Shaping a two-helix minibinder for an outer membrane barrel

The target is an outer membrane beta-barrel protein from Alcanivoracaceae, and the sequence used here may be a single domain of it. The binding site combines a helical segment near its N-terminus with a largely hydrophobic patch of strands and neighbouring loops.

Target sequence: MNKKTLISLLALGLTGPAWATEGHSQMGGFFGLKAGQMMVDAVDDGIGMDFDDSTNIGFYTGYVGESGLGFEIEYTQPTSKAGTGVPSVDYELTTIAAYGTFRSDGNVYLKGKAGLLREEVKVSGPGGSFSDRDSGLSVGAGLGFMLGRSRLEVEFTIIESDVNYLSVGFIF

The binder is a 65-residue minibinder with two helices joined by a loop.

Starting design: NEWEIQILKIAYQIAQFLYEKVLKMIEENEELDEEEKEIAKEQAEILFERMKETYQEDMELLKQQ

Predicted structure:
Amino acid sequence: MNKKTLISLLALGLTGPAWATEGHSQMGGFFGLKAGQMMVDAVDDGIGMDFDDSTNIGFYTGYVGESGLGFEIEYTQPTSKAGTGVPSVDYELTTIAAYGTFRSDGNVYLKGKAGLLREEVKVSGPGGSFSDRDSGLSVGAGLGFMLGRSRLEVEFTIIESDVNYLSVGFIF
Amino acid sequence: NEWEIQILKIAYQIAQFLYEKVLKMIEENEELDEEEKEIAKEQAEILFERMKETYQEDMELLKQQ
Repeated sequence: MNKKTLISLLALGLTGPAWATEGHSQMGGFFGLKAGQMMVDAVDDGIGMDFDDSTNIGFYTGYVGESGLGFEIEYTQPTSKAGTGVPSVDYELTTIAAYGTFRSDGNVYLKGKAGLLREEVKVSGPGGSFSDRDSGLSVGAGLGFMLGRSRLEVEFTIIESDVNYLSVGFIF
Repeated sequence: NEWEIQILKIAYQIAQFLYEKVLKMIEENEELDEEEKEIAKEQAEILFERMKETYQEDMELLKQQ
């Protein structure tokens, strides 16, 4: 998974140079970096775990069409292992997603996204590690700011019912 | 616009830090062989150079205000 995903996403970024058009200022292919906090609330069903937040970094690439409708593919992984509330037991949350997107026009714009996300949670402890994978619907919303050709996006994404991601993205 | 200039400077500093993290992630990836690591690092370097060029152009534009 990591091998093909990382190389493929970097290659996709190389194919989308910034394109100036007469229409929508955001129109064209793009590549961006993002970072933020995964807020995990996994306290249920008699499991005695209380997951700490995870700092996740990643990148996203996609296309914005003339109407502001577009798509993007996003990959994130943690900067380090995060705690579970159980001593010596940590987790790593990795995500990859494909979203349909909408961005309004203007130097300050609204962003919405909805799509499919696959997550992988790896739990590690003294006796070894265990991984679990799940897929589902993910939605998000945010604000964007144009700074010349650069853009900043602040987003809140519902990764799944128990995980939210608050992030800042920089598109260049 | 002084605010825009400061925000852009901060964003670029964060992006430089993230680039260094991406290089470290590539180097520490146990599923990539040595050739694949070099390809990924080269791709990341090209993307970062584009970011640097965009940053320099945007700074010039914003300072002309």

All structures and outcomes here are computed, so any effect on binding is a prediction rather than a measurement. Each candidate is made from, and compared with, the best design so far, called the baseline. Substitutions are always in the binder, and target residues are labelled as such.

1. Q43N/L47F ranks far worse. In the baseline, both second-helix residues rest against target L10 and L14, with Q43 also reaching target A11, and L47 target G13 and F31. The candidate has no reliable bound structure. A shorter amide might lose reach and a rigid ring might crowd the site, but the two effects cannot be separated.

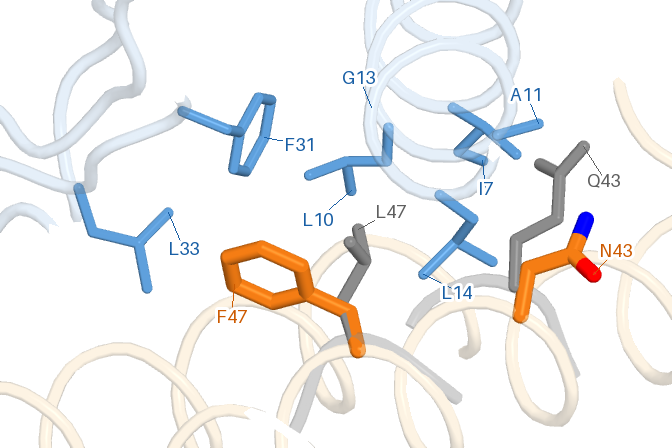
Q43N/L47F near target L10, A11, L14 and F31, with old side chains in gray, new ones in orange and target residues in blue. Throughout, dashed lines are the polar contacts of just the one model drawn; a bond that most other predictions lack is treated as absent in the text.

2. M25Y/L32A is predicted to impair binding severely. M25, on the first helix, lies against target I57 and Q77, while L32 in the loop meets target I7. Tyrosine is less adaptable than methionine, and alanine offers much less hydrophobic surface. Either could matter, though no dependable placement emerges to show which.

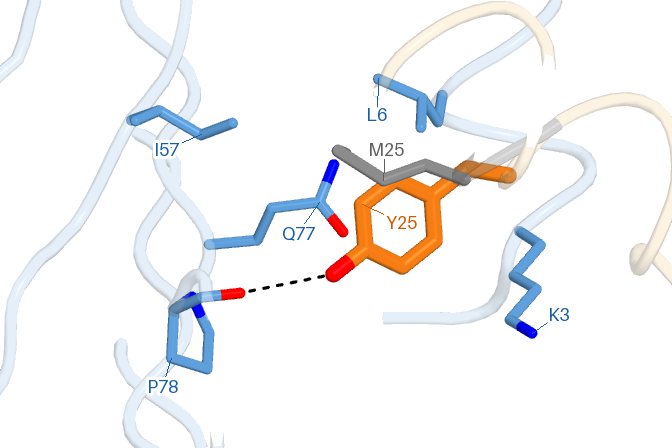
M25Y with target I57, Q77 and P78.

3. With R50I/D58K, the ranking falls a long way. On the second helix, R50 hydrogen-bonds to the backbone of target L14, and D58 to the backbone of target R149 and S150 and to the S150 side chain. The new complex is too uncertain to inspect, but isoleucine's side chain cannot hydrogen-bond, and lysine would put a positive charge near target R149.

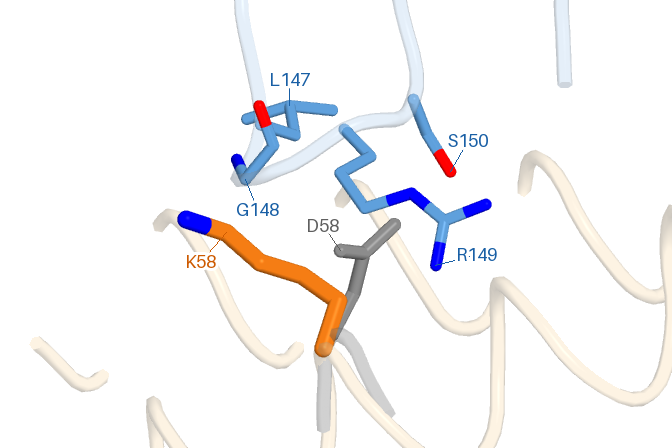
D58K, laid onto the earlier design's pose, beside target G148, R149 and S150.

4. L18F/L32D also ranks far worse. L18 sits on the first helix against target strand residues L33, A35 and I57. Phenylalanine may fit that patch poorly, and aspartate brings a charge to where binder L32 meets hydrophobic target I7. Both remain guesses, since the candidate finds no convincing position on the target.

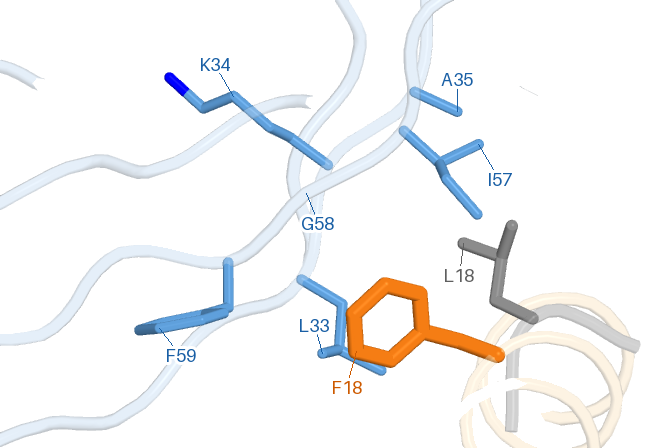
L18F among target L33, K34, A35 and I57.

5. E4D/L18N is predicted to impair binding. Near the start of the first helix, D4 keeps the contact with target L147. N18 still touches target L33 and I57 and adds a hydrogen bond to the target K34 backbone, but loses target A35. Elsewhere, binder F17 picks up target T79. The new bond may be poor compensation for giving up leucine's hydrophobic surface, although E4D could contribute too.

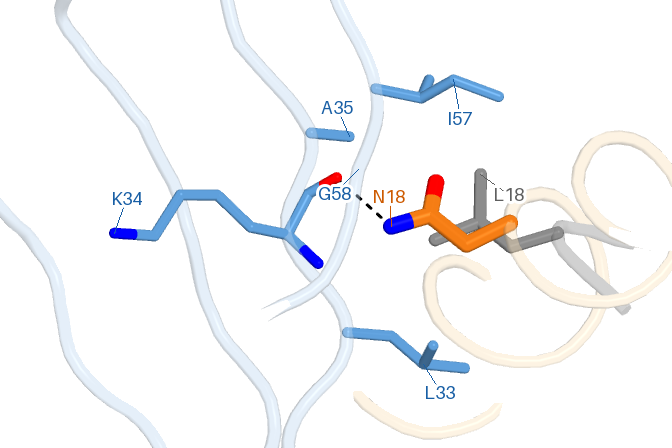
L18N with target L33, K34, A35 and I57.

6. A11K/M25Y/R50L ranks well below the baseline, by a large margin. A11, on the first helix, faces target F170, where a long, charged lysine may be hard to accommodate. The other substitutions alter the contact with target I57 and Q77 and remove the side chain that bonds to target L14. Without a trustworthy complex, the loss cannot be assigned to any one.

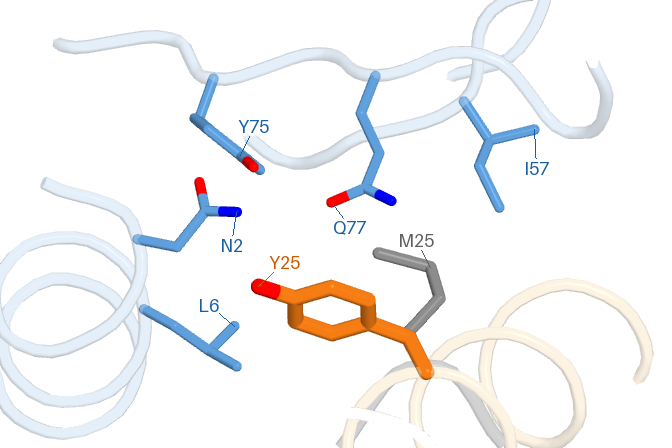
M25Y, laid onto the earlier design's pose, near target I57, Y75 and Q77.

7. For A44Y/R50L/T54V, the prediction is greatly impaired binding. Along the second helix, A44 only grazes target L10, R50 bonds to the target L14 backbone, and T54 lies against target R149 and F172. The substitutions add bulk at the first position and remove polar groups at the other two. How the result would sit on the target is unresolved.

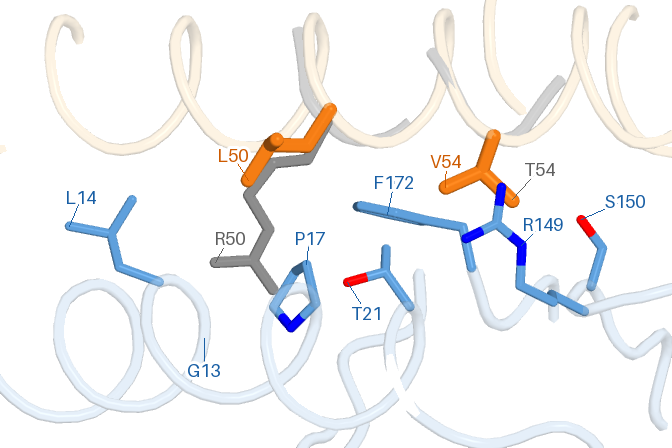
R50L/T54V near target L14, R149 and F172.

8. E4I/E36M ranks far worse. E4 contacts target L147, and E36, early in the second helix, just brushes target I7. Hydrophobic replacements look reasonable beside such partners, yet no credible bound arrangement appears. The old contacts do not explain this.

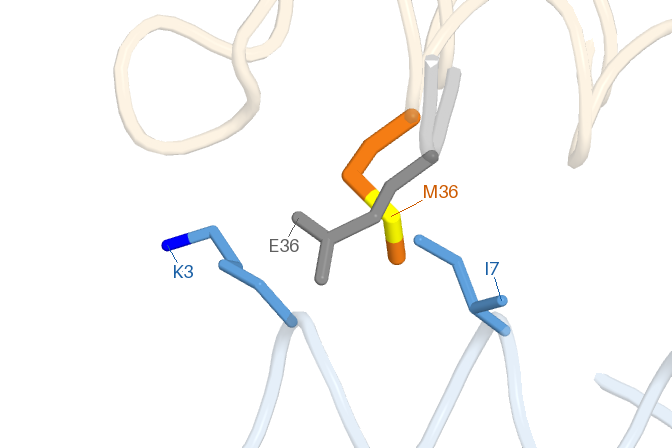
E36M beside target K3 and I7.

9. F17Y/E31D/L47K ranks better and becomes the baseline. K47 keeps leucine's contacts with target G13 and F31, drops target L14, and hydrogen-bonds to the target L10 backbone. Lysine plausibly suits this spot because its hydrocarbon stem can pack while its tip donates a bond. In the loop, D31 now meets the oppositely charged target K3, which E31 only skimmed. Position 17 has no consistent contact before or after. Binder I7 gains target L147 and binder Y55 gains target F172, while binder Q43 and I46 let go of target L14. The credit belongs to the set as a whole.

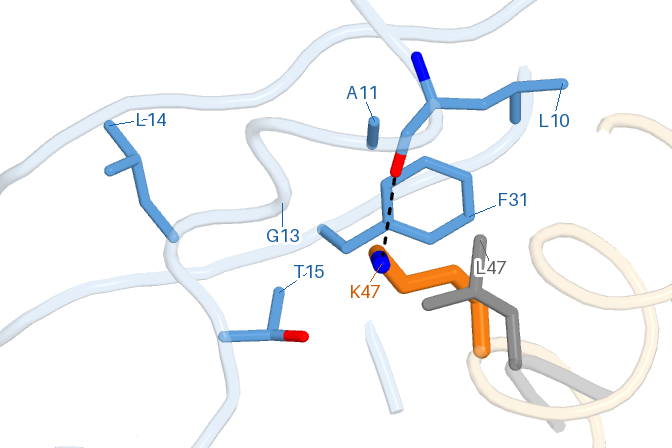
L47K with target L10, G13, L14 and F31.

10. N29W/K47S is predicted to impair binding sharply, and its placement is uncertain. N29, in the loop, touches target K3, and tryptophan is far bulkier. Serine is probably too short to reach both the target L10 backbone and target F31 as K47 does, though either substitution could be responsible.

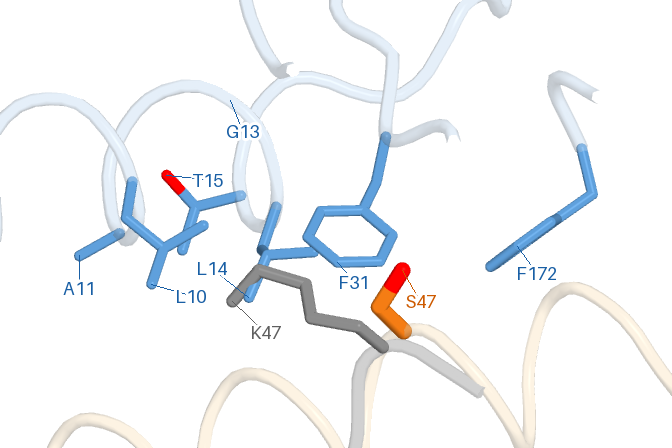
K47S near target L10, G13 and F31.

11. K21Q/R50K is predicted to improve binding, and both substitutions are carried forward. Q21, on the first helix, retains lysine's contact with target I57 without the charge. R50 has no persistent partner in the baseline it comes from, and K50 only grazes target T15. Such small changes in contact leave the gain unexplained.

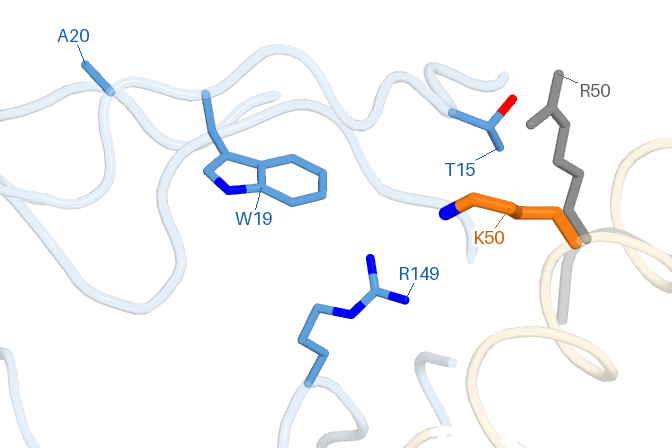
R50K near target T15, W19 and R149.

12. E4T/Q43V/E57Q ranks worse. T4 still meets target L147, but V43 trades target L10 and A11 for target L14. Late in the second helix, the salt bridge between E57 and target R149 becomes a hydrogen bond from neutral Q57. Losing the charge pairing is a plausible cost, as is the shifted contact at 43.

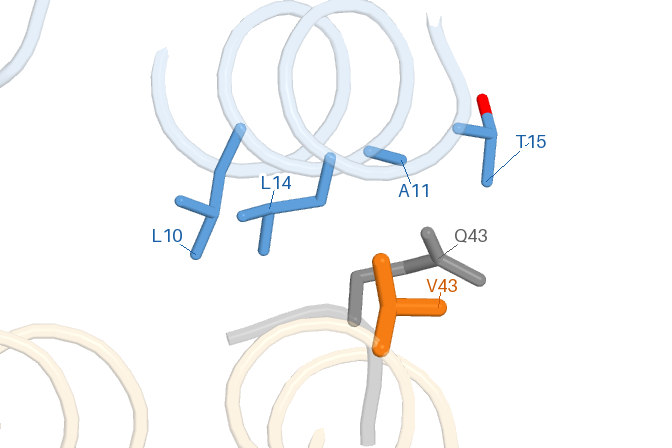
Q43V with target L10, A11 and L14.

13. I14A/Q43Y brings a steep drop in ranking. On the first helix, A14 still touches target F170, though with less side chain than isoleucine. Y43, like valine before it, leaves target L10 and A11 for target L14. The repeated pattern suggests that glutamine fits the target helix better, but neither candidate tests that alone.

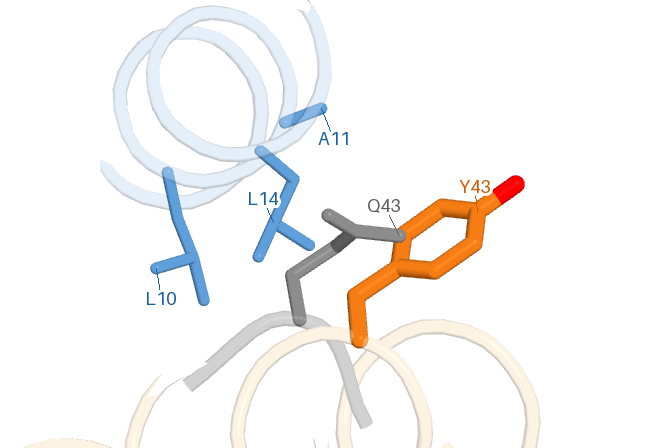
Q43Y with target L10, A11 and L14.

14. I26M/L32W is predicted to impair binding heavily. At the end of the first helix, M26 settles against target L10, which I26 only brushed. W32 keeps target K3 but exchanges target I7 for target L6. Leucine's fit against target I7 may be what is missing, consistent with the poor showing of the candidates carrying alanine or aspartate at 32.

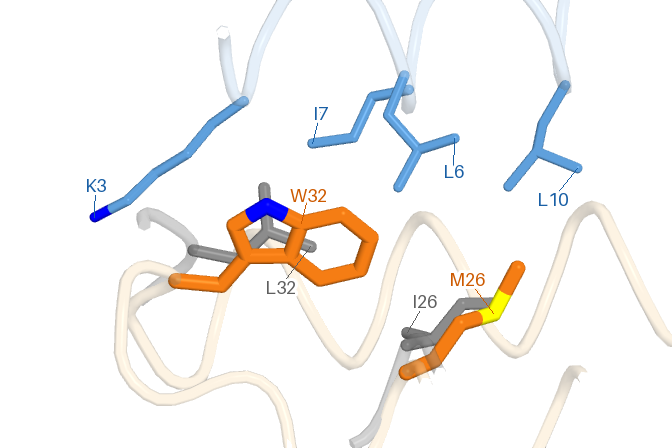
I26M/L32W beside target K3, L6, I7 and L10.

15. A11Y/D58S ranks far worse. Y11 keeps alanine's partners, target L152 and F170, spreads to target S150, R151 and F172, and bonds to the backbone of target R151 and I171. S58 preserves aspartate's hydrogen bonds and adds one to the target L147 backbone. However, binder L8 loses target L147 and F172, and binder L18 loses target K34. The large ring may displace the first helix, or aspartate's charge may be missed. The added contacts do not translate into a higher rank.

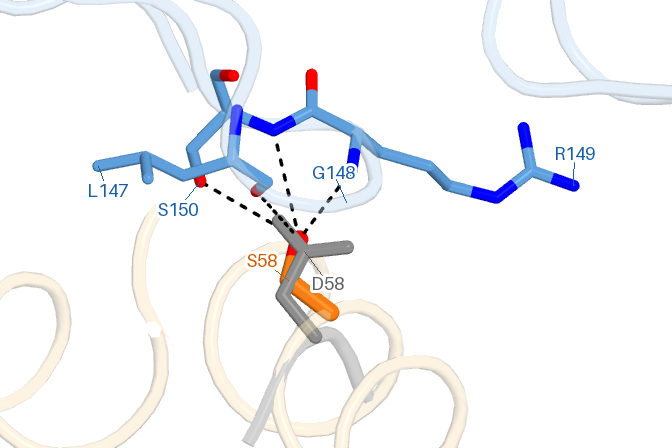
D58S beside target L147, G148, R149 and S150.

16. I14R/Y19F ranks better and is kept. R14 gives up isoleucine's contact with target F170 and finds no lasting partner, while F19 skims target L33 just as tyrosine did. The other changes lie elsewhere: binder L8 and A15 move from target F172 to target F170, binder Y12 leaves target F172, and binder K50 bonds to that residue's backbone. The benefit may come from this reseating, since the substituted side chains' own contacts do not account for it.

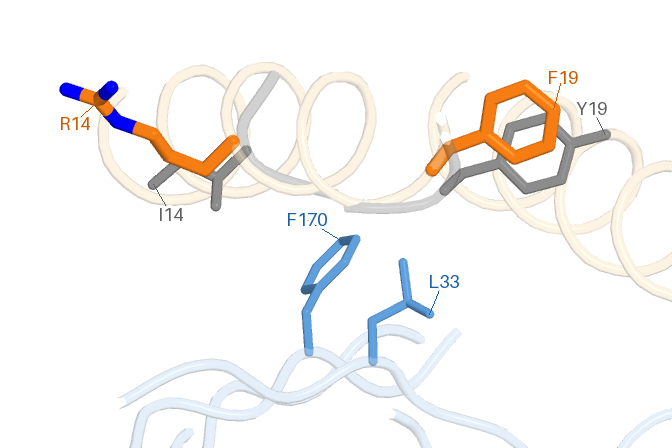
I14R/Y19F near target L33 and F170.

The best design overall is candidate 16, which carries I14R/F17Y/Y19F/K21Q/E31D/L47K/R50K. It ranks far better than the start, and its interface is predicted with confidence.

Final design: NEWEIQILKIAYQRAQYLFEQVLKMIEENEDLDEEEKEIAKEQAEIKFEKMKETYQEDMELLKQQ

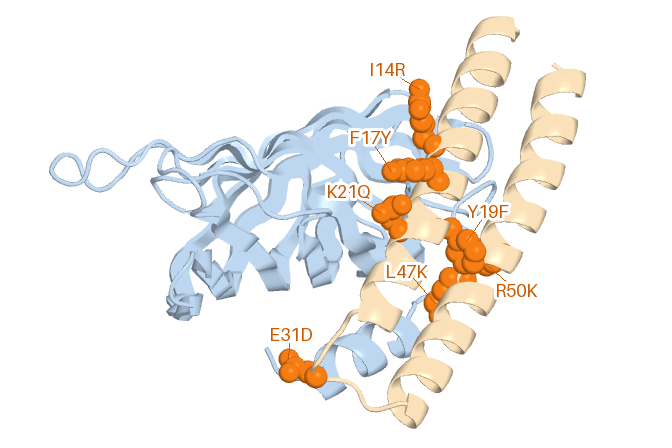
The final complex, with the target in pale blue, the binder in pale orange and side chains that differ from the start as orange spheres.

What the predictions favor, bearing in mind that every substitution was tested alongside others, begins with a closely fitted, mostly hydrophobic first helix. Binder I7 and L8 cover target L147, with E4 alongside, and small alanines at 11 and 15 face target F170. Leucine at 18 suits target L33, A35 and I57, and flexible methionine at 25 suits target I57 and Q77. Against the target's helix, the preferred binder residues are aspartate at 31 beside target K3, leucine at 32 on target I7, and glutamine at 43 on target L10 and A11.

Further along the second helix, the predictions favor polar groups with the right reach. Lysines at 47 and 50 bond to the backbone of target L10 and F172, while M51 and T54 lie against target F172. Acidic side chains at 57 and 58 provide the salt bridge to target R149 and the hydrogen bonds around target S150.

The predictions argue against large side chains at binder position 11, aromatic rings at 18, 25, 32 and 43, hydrophobic replacements at 50, and removing the negative charge at 57 or 58. They also discourage adding bulk or hydrophobicity simply to touch more of the target.